The starting design was a 68-residue minibinder modelled against a bacterial thymidylate kinase.

Target sequence: MSLFITFEGGEGSGKSTQARALHQRLSSMDIPALLTHEPGGIPLGHEIRRWLKGDRANDKVDVDPLTELLLFNASRAQLVAAVIRPALKRETAVICDRFFHSTIAYQGYGRGLDLDLIEAANNIATQGLRPDLVVLLDIPVGQGLSRKKLKDRFEREELAFHQRVRQGYLEMAKKDPRRWLLIDSSLPKRDIERQIWEEVEQLLPRERKGVENGVEKR

Starting binder: QRPRFPASRFGLSRSHMRRTLREAVRIVRELRREFGDDDVDDALDFLIDFFGQFMDDDEVRRIVAEIL

Predicted starting complex, target first:
Amino acid sequence: MSLFITFEGGEGSGKSTQARALHQRLSSMDIPALLTHEPGGIPLGHEIRRWLKGDRANDKVDVDPLTELLLFNASRAQLVAAVIRPALKRETAVICDRFFHSTIAYQGYGRGLDLDLIEAANNIATQGLRPDLVVLLDIPVGQGLSRKKLKDRFEREELAFHQRVRQGYLEMAKKDPRRWLLIDSSLPKRDIERQIWEEVEQLLPRERKGVENGVEKR
Amino acid sequence: QRPRFPASRFGLSRSHMRRTLREAVRIVRELRREFGDDDVDDALDFLIDFFGQFMDDDEVRRIVAEIL
């Protein structure tokens, strides 16, 4: 099956924890699944991530917002072509920690770049690939930032920047509730896992829902 | 080649577009030296396709070739 799920949210929202939990759940059901992330996921993407996140050595130069947008999308283009699309073609589910909606939230709502410009870049980089489900882990900005020990260039931005990012995510989820699952990430982790699983289970082919030949049961 | 967006619609000058293209290609070139040609081809294709939305394809490819 070609199920593509992405996790989105501001800093400290628990995306990686929940993405790993979903991957483990699918693996326990013998459903082939690949877990990856952006930026990163491939060697080029790891280096672009270091450059963009300003890991100490390179963070003294202001990065032009358009250059920032383009490097995120260059990394995305390679991840999509080399990893995500091949996995989906092999009927392996893909779970990706951040995807093009992060670029809309951070470079669009956060940095103020034109949303149509970002859409043009995203469409080219993904070649039209969109997730079947976007899991939004929503957390108040102050609470999320306090959970981070090492801060990258984005986490060091002013509070207002992060509030614009959060509002951008909420606006995207509001506009497309069929594709987005909005979750309060302050809930206990197992409650979050259960809500995610309830939605993902609805997207599985009948023969893979853990009930052979079963009627769609939630 | 399908220019869909004039750069001026987004407040971008031609010189800004050229400067940004050059900077992005230089960064990818630096990474290419570490990882080989195949590992950056999709990144370069993205840049060529994106800037082709705003600039003539021959100009984009010339700038890319000049830097690489």

The binder laid two helices and a loop across a mostly helical, hydrophobic surface. Its first helix set Ile27 against the target's Trp51 and Leu71, and Leu31 against Leu44, Glu47 and Ile48. Its second helix brought Phe46 and Phe50 onto the target patch around Leu70, Ala121 and Ile124, while the loop reached the target's Leu66 and Leu117.

All structures and binding effects described here were computed, and none was measured. Each mutant was built on the best design so far, the baseline, and its mutations were carried forward only if it became the new baseline.

## Mutant 1: L12I/F50Y

With L12I/F50Y in place, the binder was predicted to underperform the baseline by a wide margin. Binder Leu12 had rested on the target's Leu66, and Phe50 on Leu70, Leu117, Ala121 and Ile124. The mutant had no reliable placement, so its contacts offered no explanation.

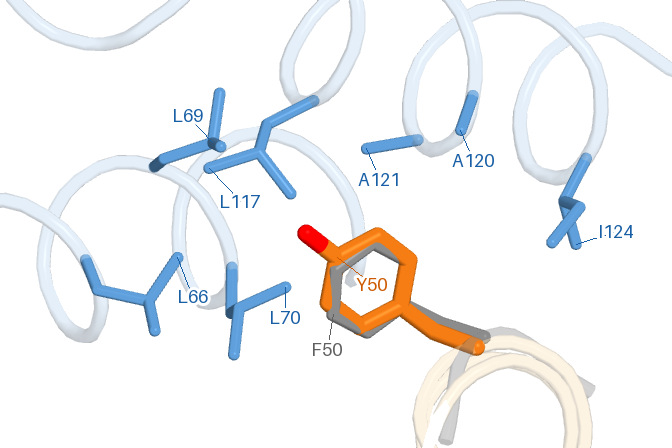
F50Y near target Leu70, Leu117 and Ile124, with the old side chain gray, the new one orange and target residues blue. Each close-up shows one of several predicted models, with close polar atoms joined by dashes; the description keeps to bonds found in a majority of the models.

## Mutant 2: F50Y/F54L

When F50Y/F54L was applied, predicted binding weakened. Binder Tyr50 kept much of the old packing and hydrogen-bonded to the backbone of the target's Leu117, but Leu54 only grazed Leu117, where Phe54 had packed. Binder Leu12 also left the target's Leu66. The hydrogen bond may not have repaid the cost of placing a hydroxyl among nonpolar side chains.

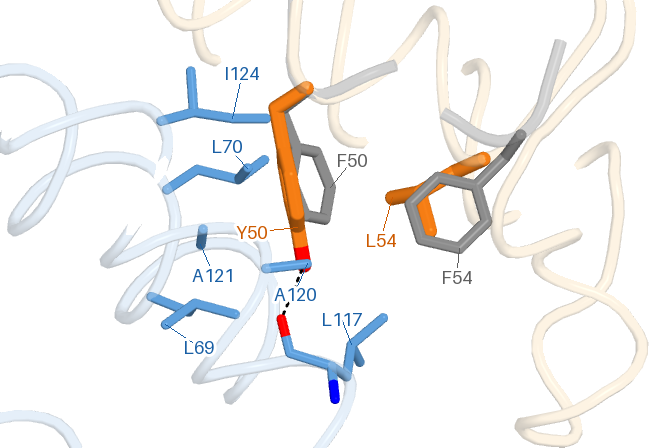
F50Y/F54L with target Leu70, Leu117, Ala121 and Ile124.

## Mutant 3: F5K/I27L

Introducing F5K/I27L left predicted binding about the same. Binder Leu27 covered the target's Trp51 and Leu71 as its isomer had. Lys5, in the binder's loop, gave up the phenylalanine's contact with target Ala120, suggesting that this contact mattered little.

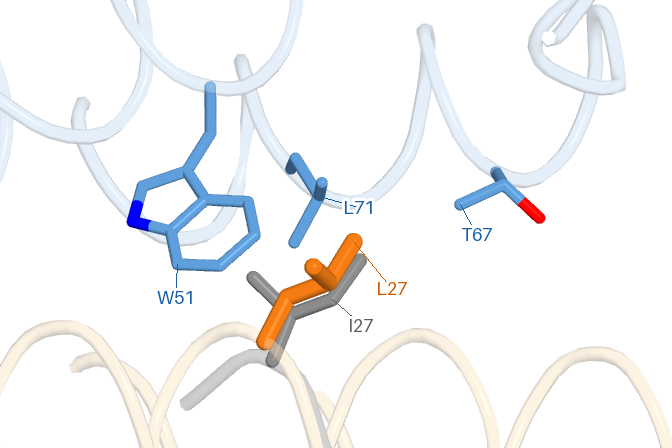
I27L beside target Trp51, Thr67 and Leu71.

## Mutant 4: D49Q/Q53L

The predicted effect of D49Q/Q53L on binding was positive, and this mutant became the baseline. Both positions, a turn apart on the binder's second helix, touched the target's Ile124 before and after. Removing a charge and adding a leucine probably gave that hydrophobic side chain better surroundings, though the two contributions could not be separated.

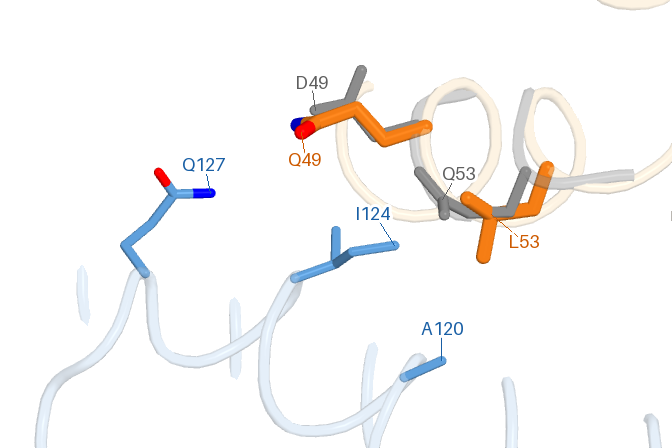
D49Q/Q53L near target Ala120, Ile124 and Gln127.

## Mutant 5: R9P/E34W

Carrying R9P/E34W, the binder fell short of the baseline in the predictions. Proline removed the salt bridge from binder Arg9 to target Asp116 and may have constrained the loop. Binder Trp34 ended a like-charge encounter with target Glu47 but found no lasting contact of its own.

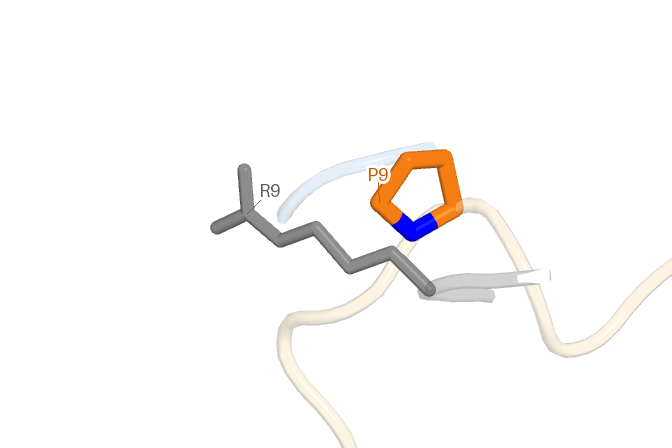
R9P, with the old binder laid onto the new pose and no target residue close enough to be drawn.

## Mutant 6: L12E/F46S

With L12E/F46S applied, binding was expected to weaken sharply. Binder Phe46 had spanned the target's Leu70, Asn73, Ala74, Ala77, Ala121, Ile124 and Ala125, and serine only brushed part of that surface. Binder Glu12 lost target Leu66. Both mutations traded hydrophobic packing for a polar group, and new contacts from binder Met17 and Leu47 evidently did not compensate.

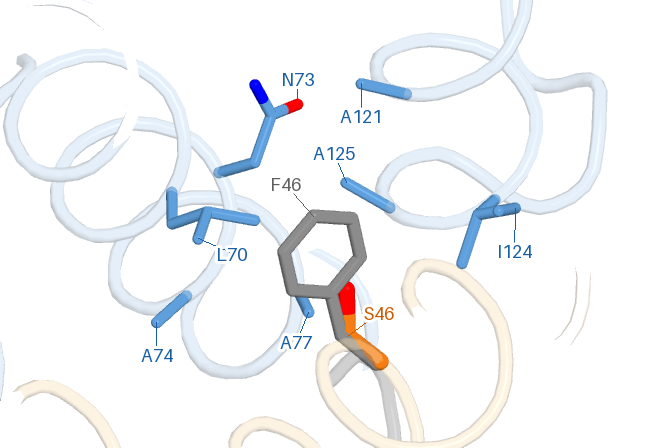
F46S facing target Leu70, Asn73, Ala77 and Ile124.

## Mutant 7: F10N/F46V

Introducing F10N/F46V made predicted binding far weaker. Binder Val46 retained the target's Asn73, Ile124 and Ala125 but no longer reached Leu70, Ala74, Ala77 or Ala121. In the binder's loop, Asn10 kept target Asp114 and lost Leu117. Valine is nonpolar, so position 46 seemed to need size as well, although the loop mutation may have shared the blame.

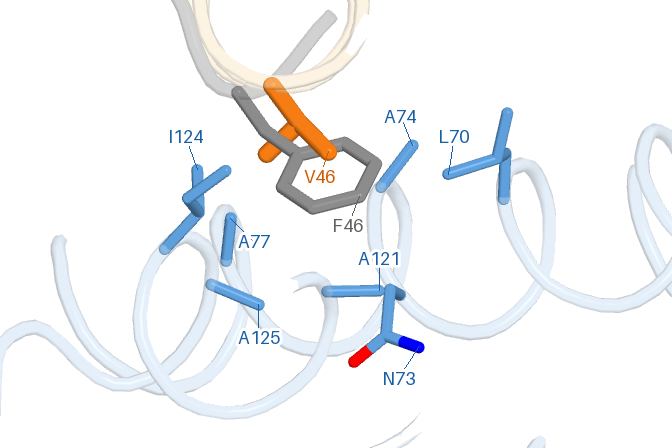
F46V among target Leu70, Asn73, Ile124 and Ala125.

## Mutant 8: F10W/F46T

The computed effect of F10W/F46T was strongly negative. The pair enlarged the binder ring lying on target Asp114 and Leu117, and again put a small residue at position 46. No dependable pose emerged, so the lost Phe46 ring was a suspect only by analogy with the serine and valine mutants.

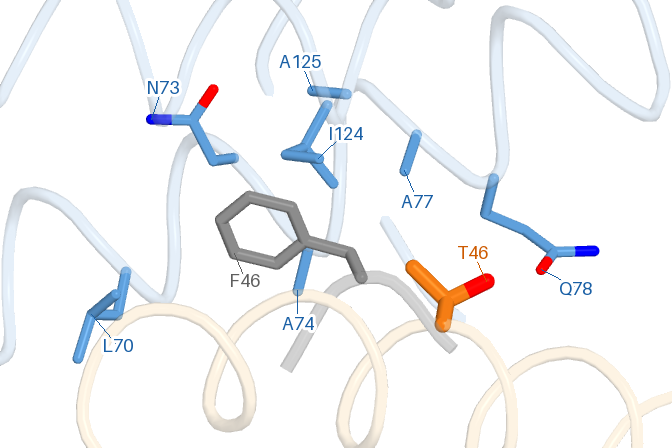
F46T near target Leu70, Ala74, Ala77 and Ile124.

## Mutant 9: D42L/F50P

With D42L/F50P in place, the modelled binder did far worse than the baseline, and its placement was uncertain. Binder Asp42 had hydrogen-bonded to target Gln78, which a leucine side chain cannot do. Proline removed the Phe50 ring and, lacking a backbone amide hydrogen, plausibly disrupted the binder's second helix.

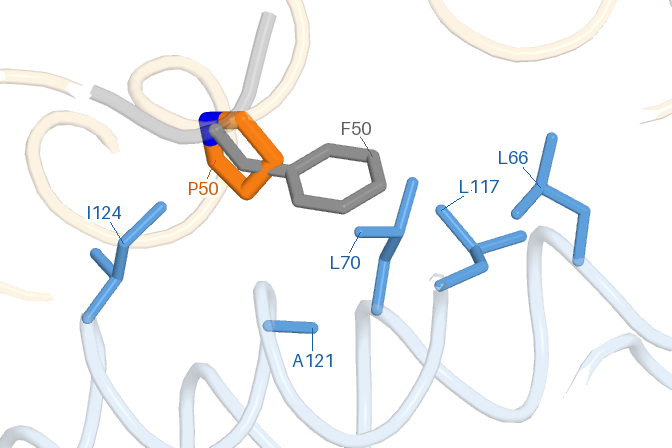
F50P with target Leu66, Leu70, Leu117 and Ile124.

## Mutant 10: L12D/F50Y

Applying L12D/F50Y weakened predicted binding. Binder Asp12 lost the target's Leu66, and Tyr50 lost Leu66 and Leu117. The loop appeared to rearrange: binder Phe10 moved from target Asp114 and Leu117 to Leu66, and binder His16 lost its hydrogen bond to target Asp64. A carboxylate was probably a poor neighbour for this leucine-rich surface.

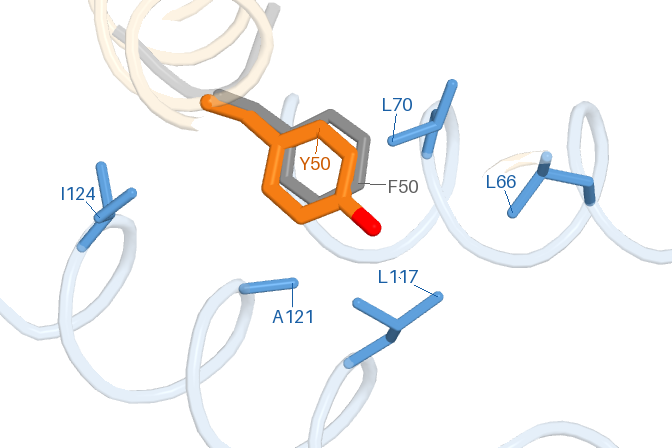
F50Y beside target Leu66, Leu70, Leu117 and Ala121.

## Mutant 11: V40T/D42A

After V40T/D42A was introduced, binding was expected to stay about the same. Binder Thr40, shaped much like valine, still met target Leu44. Ala42 packed on the target's Ala77 and Gln78 and kept the backbone hydrogen bond to Gln78, so the aspartate side chain looked dispensable.

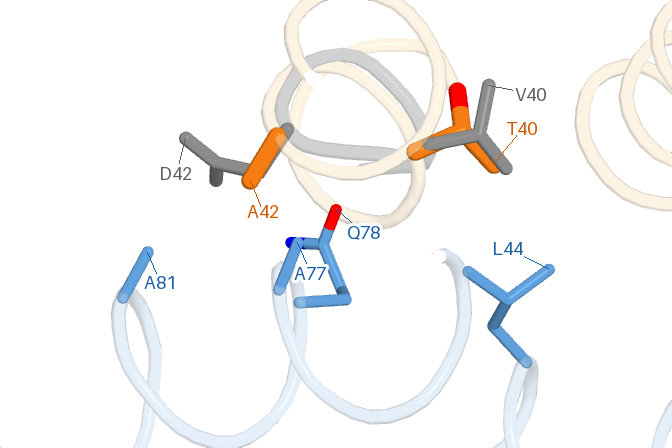
V40T/D42A near target Leu44, Ala77, Gln78 and Ala81.

## Mutant 12: F10Y/E23L

The effect of F10Y/E23L on predicted binding was neutral. Binder Tyr10 preserved the ring's packing on target Asp114 and Leu117. Leu23, on the binder's first helix, stayed against target Thr67 without the glutamate's hydrogen bond, at no evident net cost.

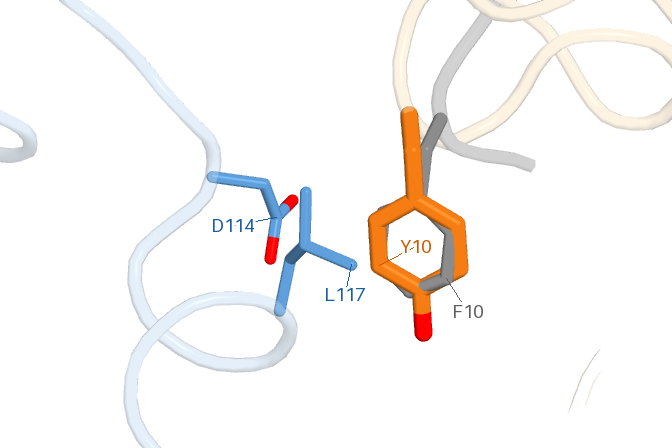
F10Y beside target Asp114 and Leu117.

## Mutant 13: L12Y/D45R

With L12Y/D45R in place, the binder was predicted to outperform the baseline, and it became the new one. Binder Tyr12 kept the target's Leu66 and also reached Leu117. Where binder Asp45 had made no stable contact, the longer arginine hydrogen-bonded to the backbone of target Ile124 and packed on Gln127. Both extended the interface, so either could have supplied the gain.

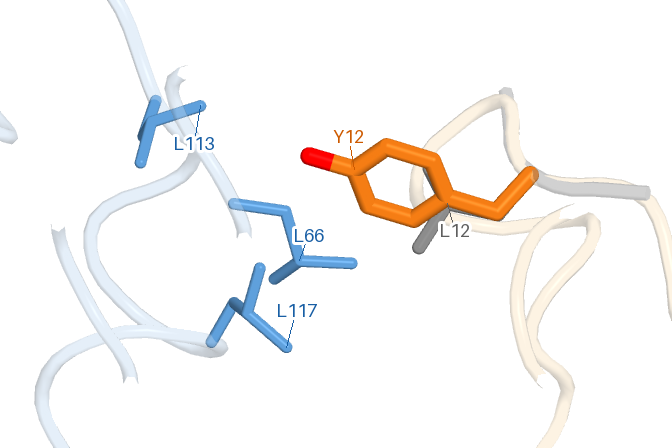
L12Y with target Leu66, Leu113 and Leu117.

## Mutant 14: E34K/A43V

When E34K/A43V was applied, predicted binding held steady. Binder Lys34 formed a salt bridge with target Glu47 but also approached the positive Arg50, perhaps cancelling the benefit. Binder Val43 stayed on target Ala74, while the backbone hydrogen bonds from binder positions 42 and 43 to Gln78 disappeared, as did binder Val40's packing on Leu44.

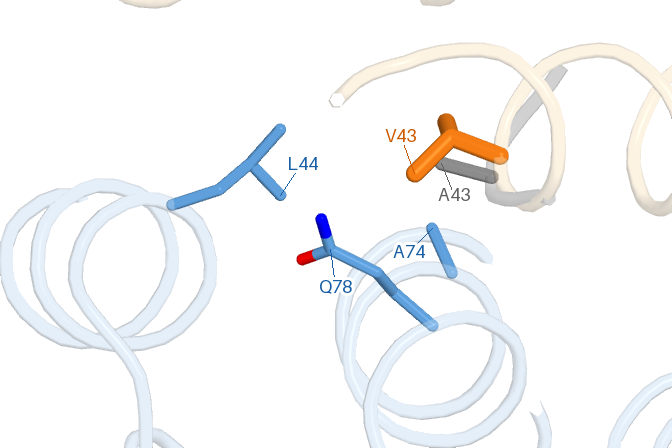
A43V near target Leu44, Ala74 and Gln78.

## Mutant 15: E23S/F35M

Introducing E23S/F35M hardly changed predicted binding. Binder Ser23 no longer held target Thr67, another sign that this position was tolerant. The flexible Met35 kept the phenylalanine's contacts with the target's Pro43 and Glu47 and added Leu44.

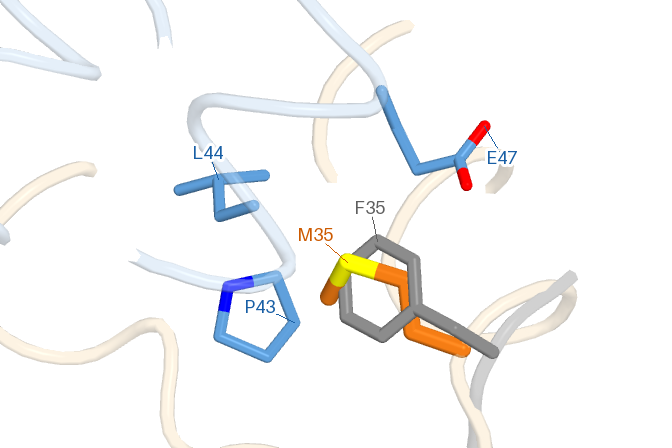
F35M against target Pro43, Leu44 and Glu47.

## Mutant 16: A24M/A43V

The computed effect of A24M/A43V was positive, and this mutant became the baseline. Binder Ala24 had made no lasting contact, whereas methionine reached from the first helix to the target's Leu70 and Leu71. Val43 behaved as it had alongside E34K, with the same nearby losses. That earlier pair had been neutral, making Met24 the likelier source of the gain, though it was never tried alone.

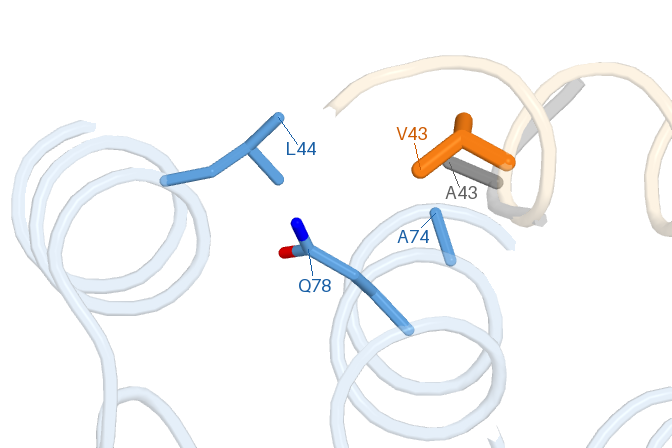
A43V with target Leu44, Ala74 and Gln78.

## Mutant 17: D39G/D42A

With D39G/D42A in place, the binder was predicted to roughly match the baseline. Binder Gly39 lost its backbone hydrogen bond to target Gln78, while Ala42 gained one and packed on Ala77. Binder Val43 picked up target Leu44 and Arg45 let go of Gln127, so gains and losses seemed to balance.

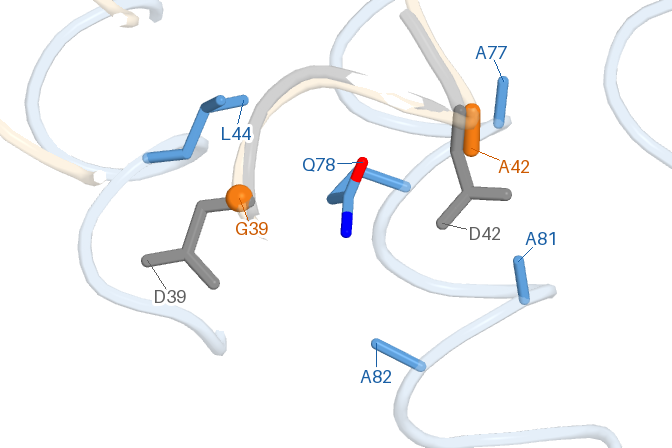
D39G/D42A near target Leu44, Ala77, Gln78 and Ala81.

## The final design and what the target wanted

The best design was mutant 16, carrying L12Y/A24M/A43V/D45R/D49Q/Q53L. It was predicted to bind far better than the start, with a confidently modelled interface.

Final binder: QRPRFPASRFGYSRSHMRRTLREMVRIVRELRREFGDDDVDDVLRFLIQFFGLFMDDDEVRRIVAEIL

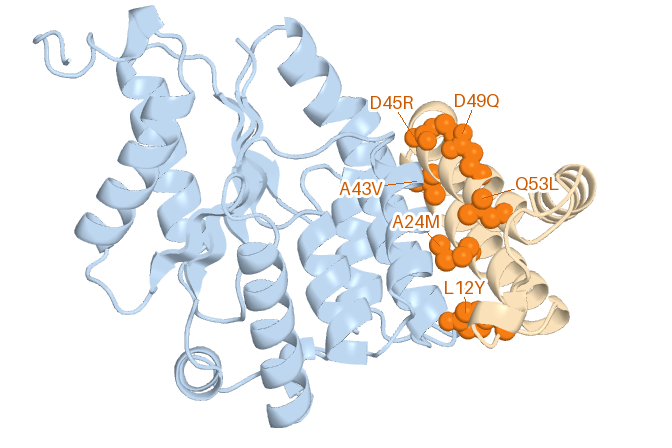
The final complex, with the target pale blue, the binder pale orange and the mutated side chains as orange spheres.

The predictions favored phenylalanine at binder positions 46 and 50, covering the target patch around Leu70, Ala121 and Ile124. Every mutant that replaced either ring fared worse, although each carried a second mutation. Around that core they favored longer reach and more nonpolar cover: Tyr12 on the target's Leu66 and Leu117, Met24 on Leu70 and Leu71, Gln49 and Leu53 around Ile124, and Arg45 reaching the Ile124 backbone. Phenylalanine or tyrosine suited binder position 10, and isoleucine or leucine position 27, while positions 5, 23, 35, 39 and 40 tolerated the changes tried, and position 42 accepted alanine.

The predictions argued against small residues at binder position 46, tyrosine or proline at 50, and acidic residues at 12, with weaker evidence against proline at 9. A new salt bridge or hydrogen bond did not guarantee a predicted gain, and this target seemed chiefly to reward fuller coverage of its hydrophobic surface.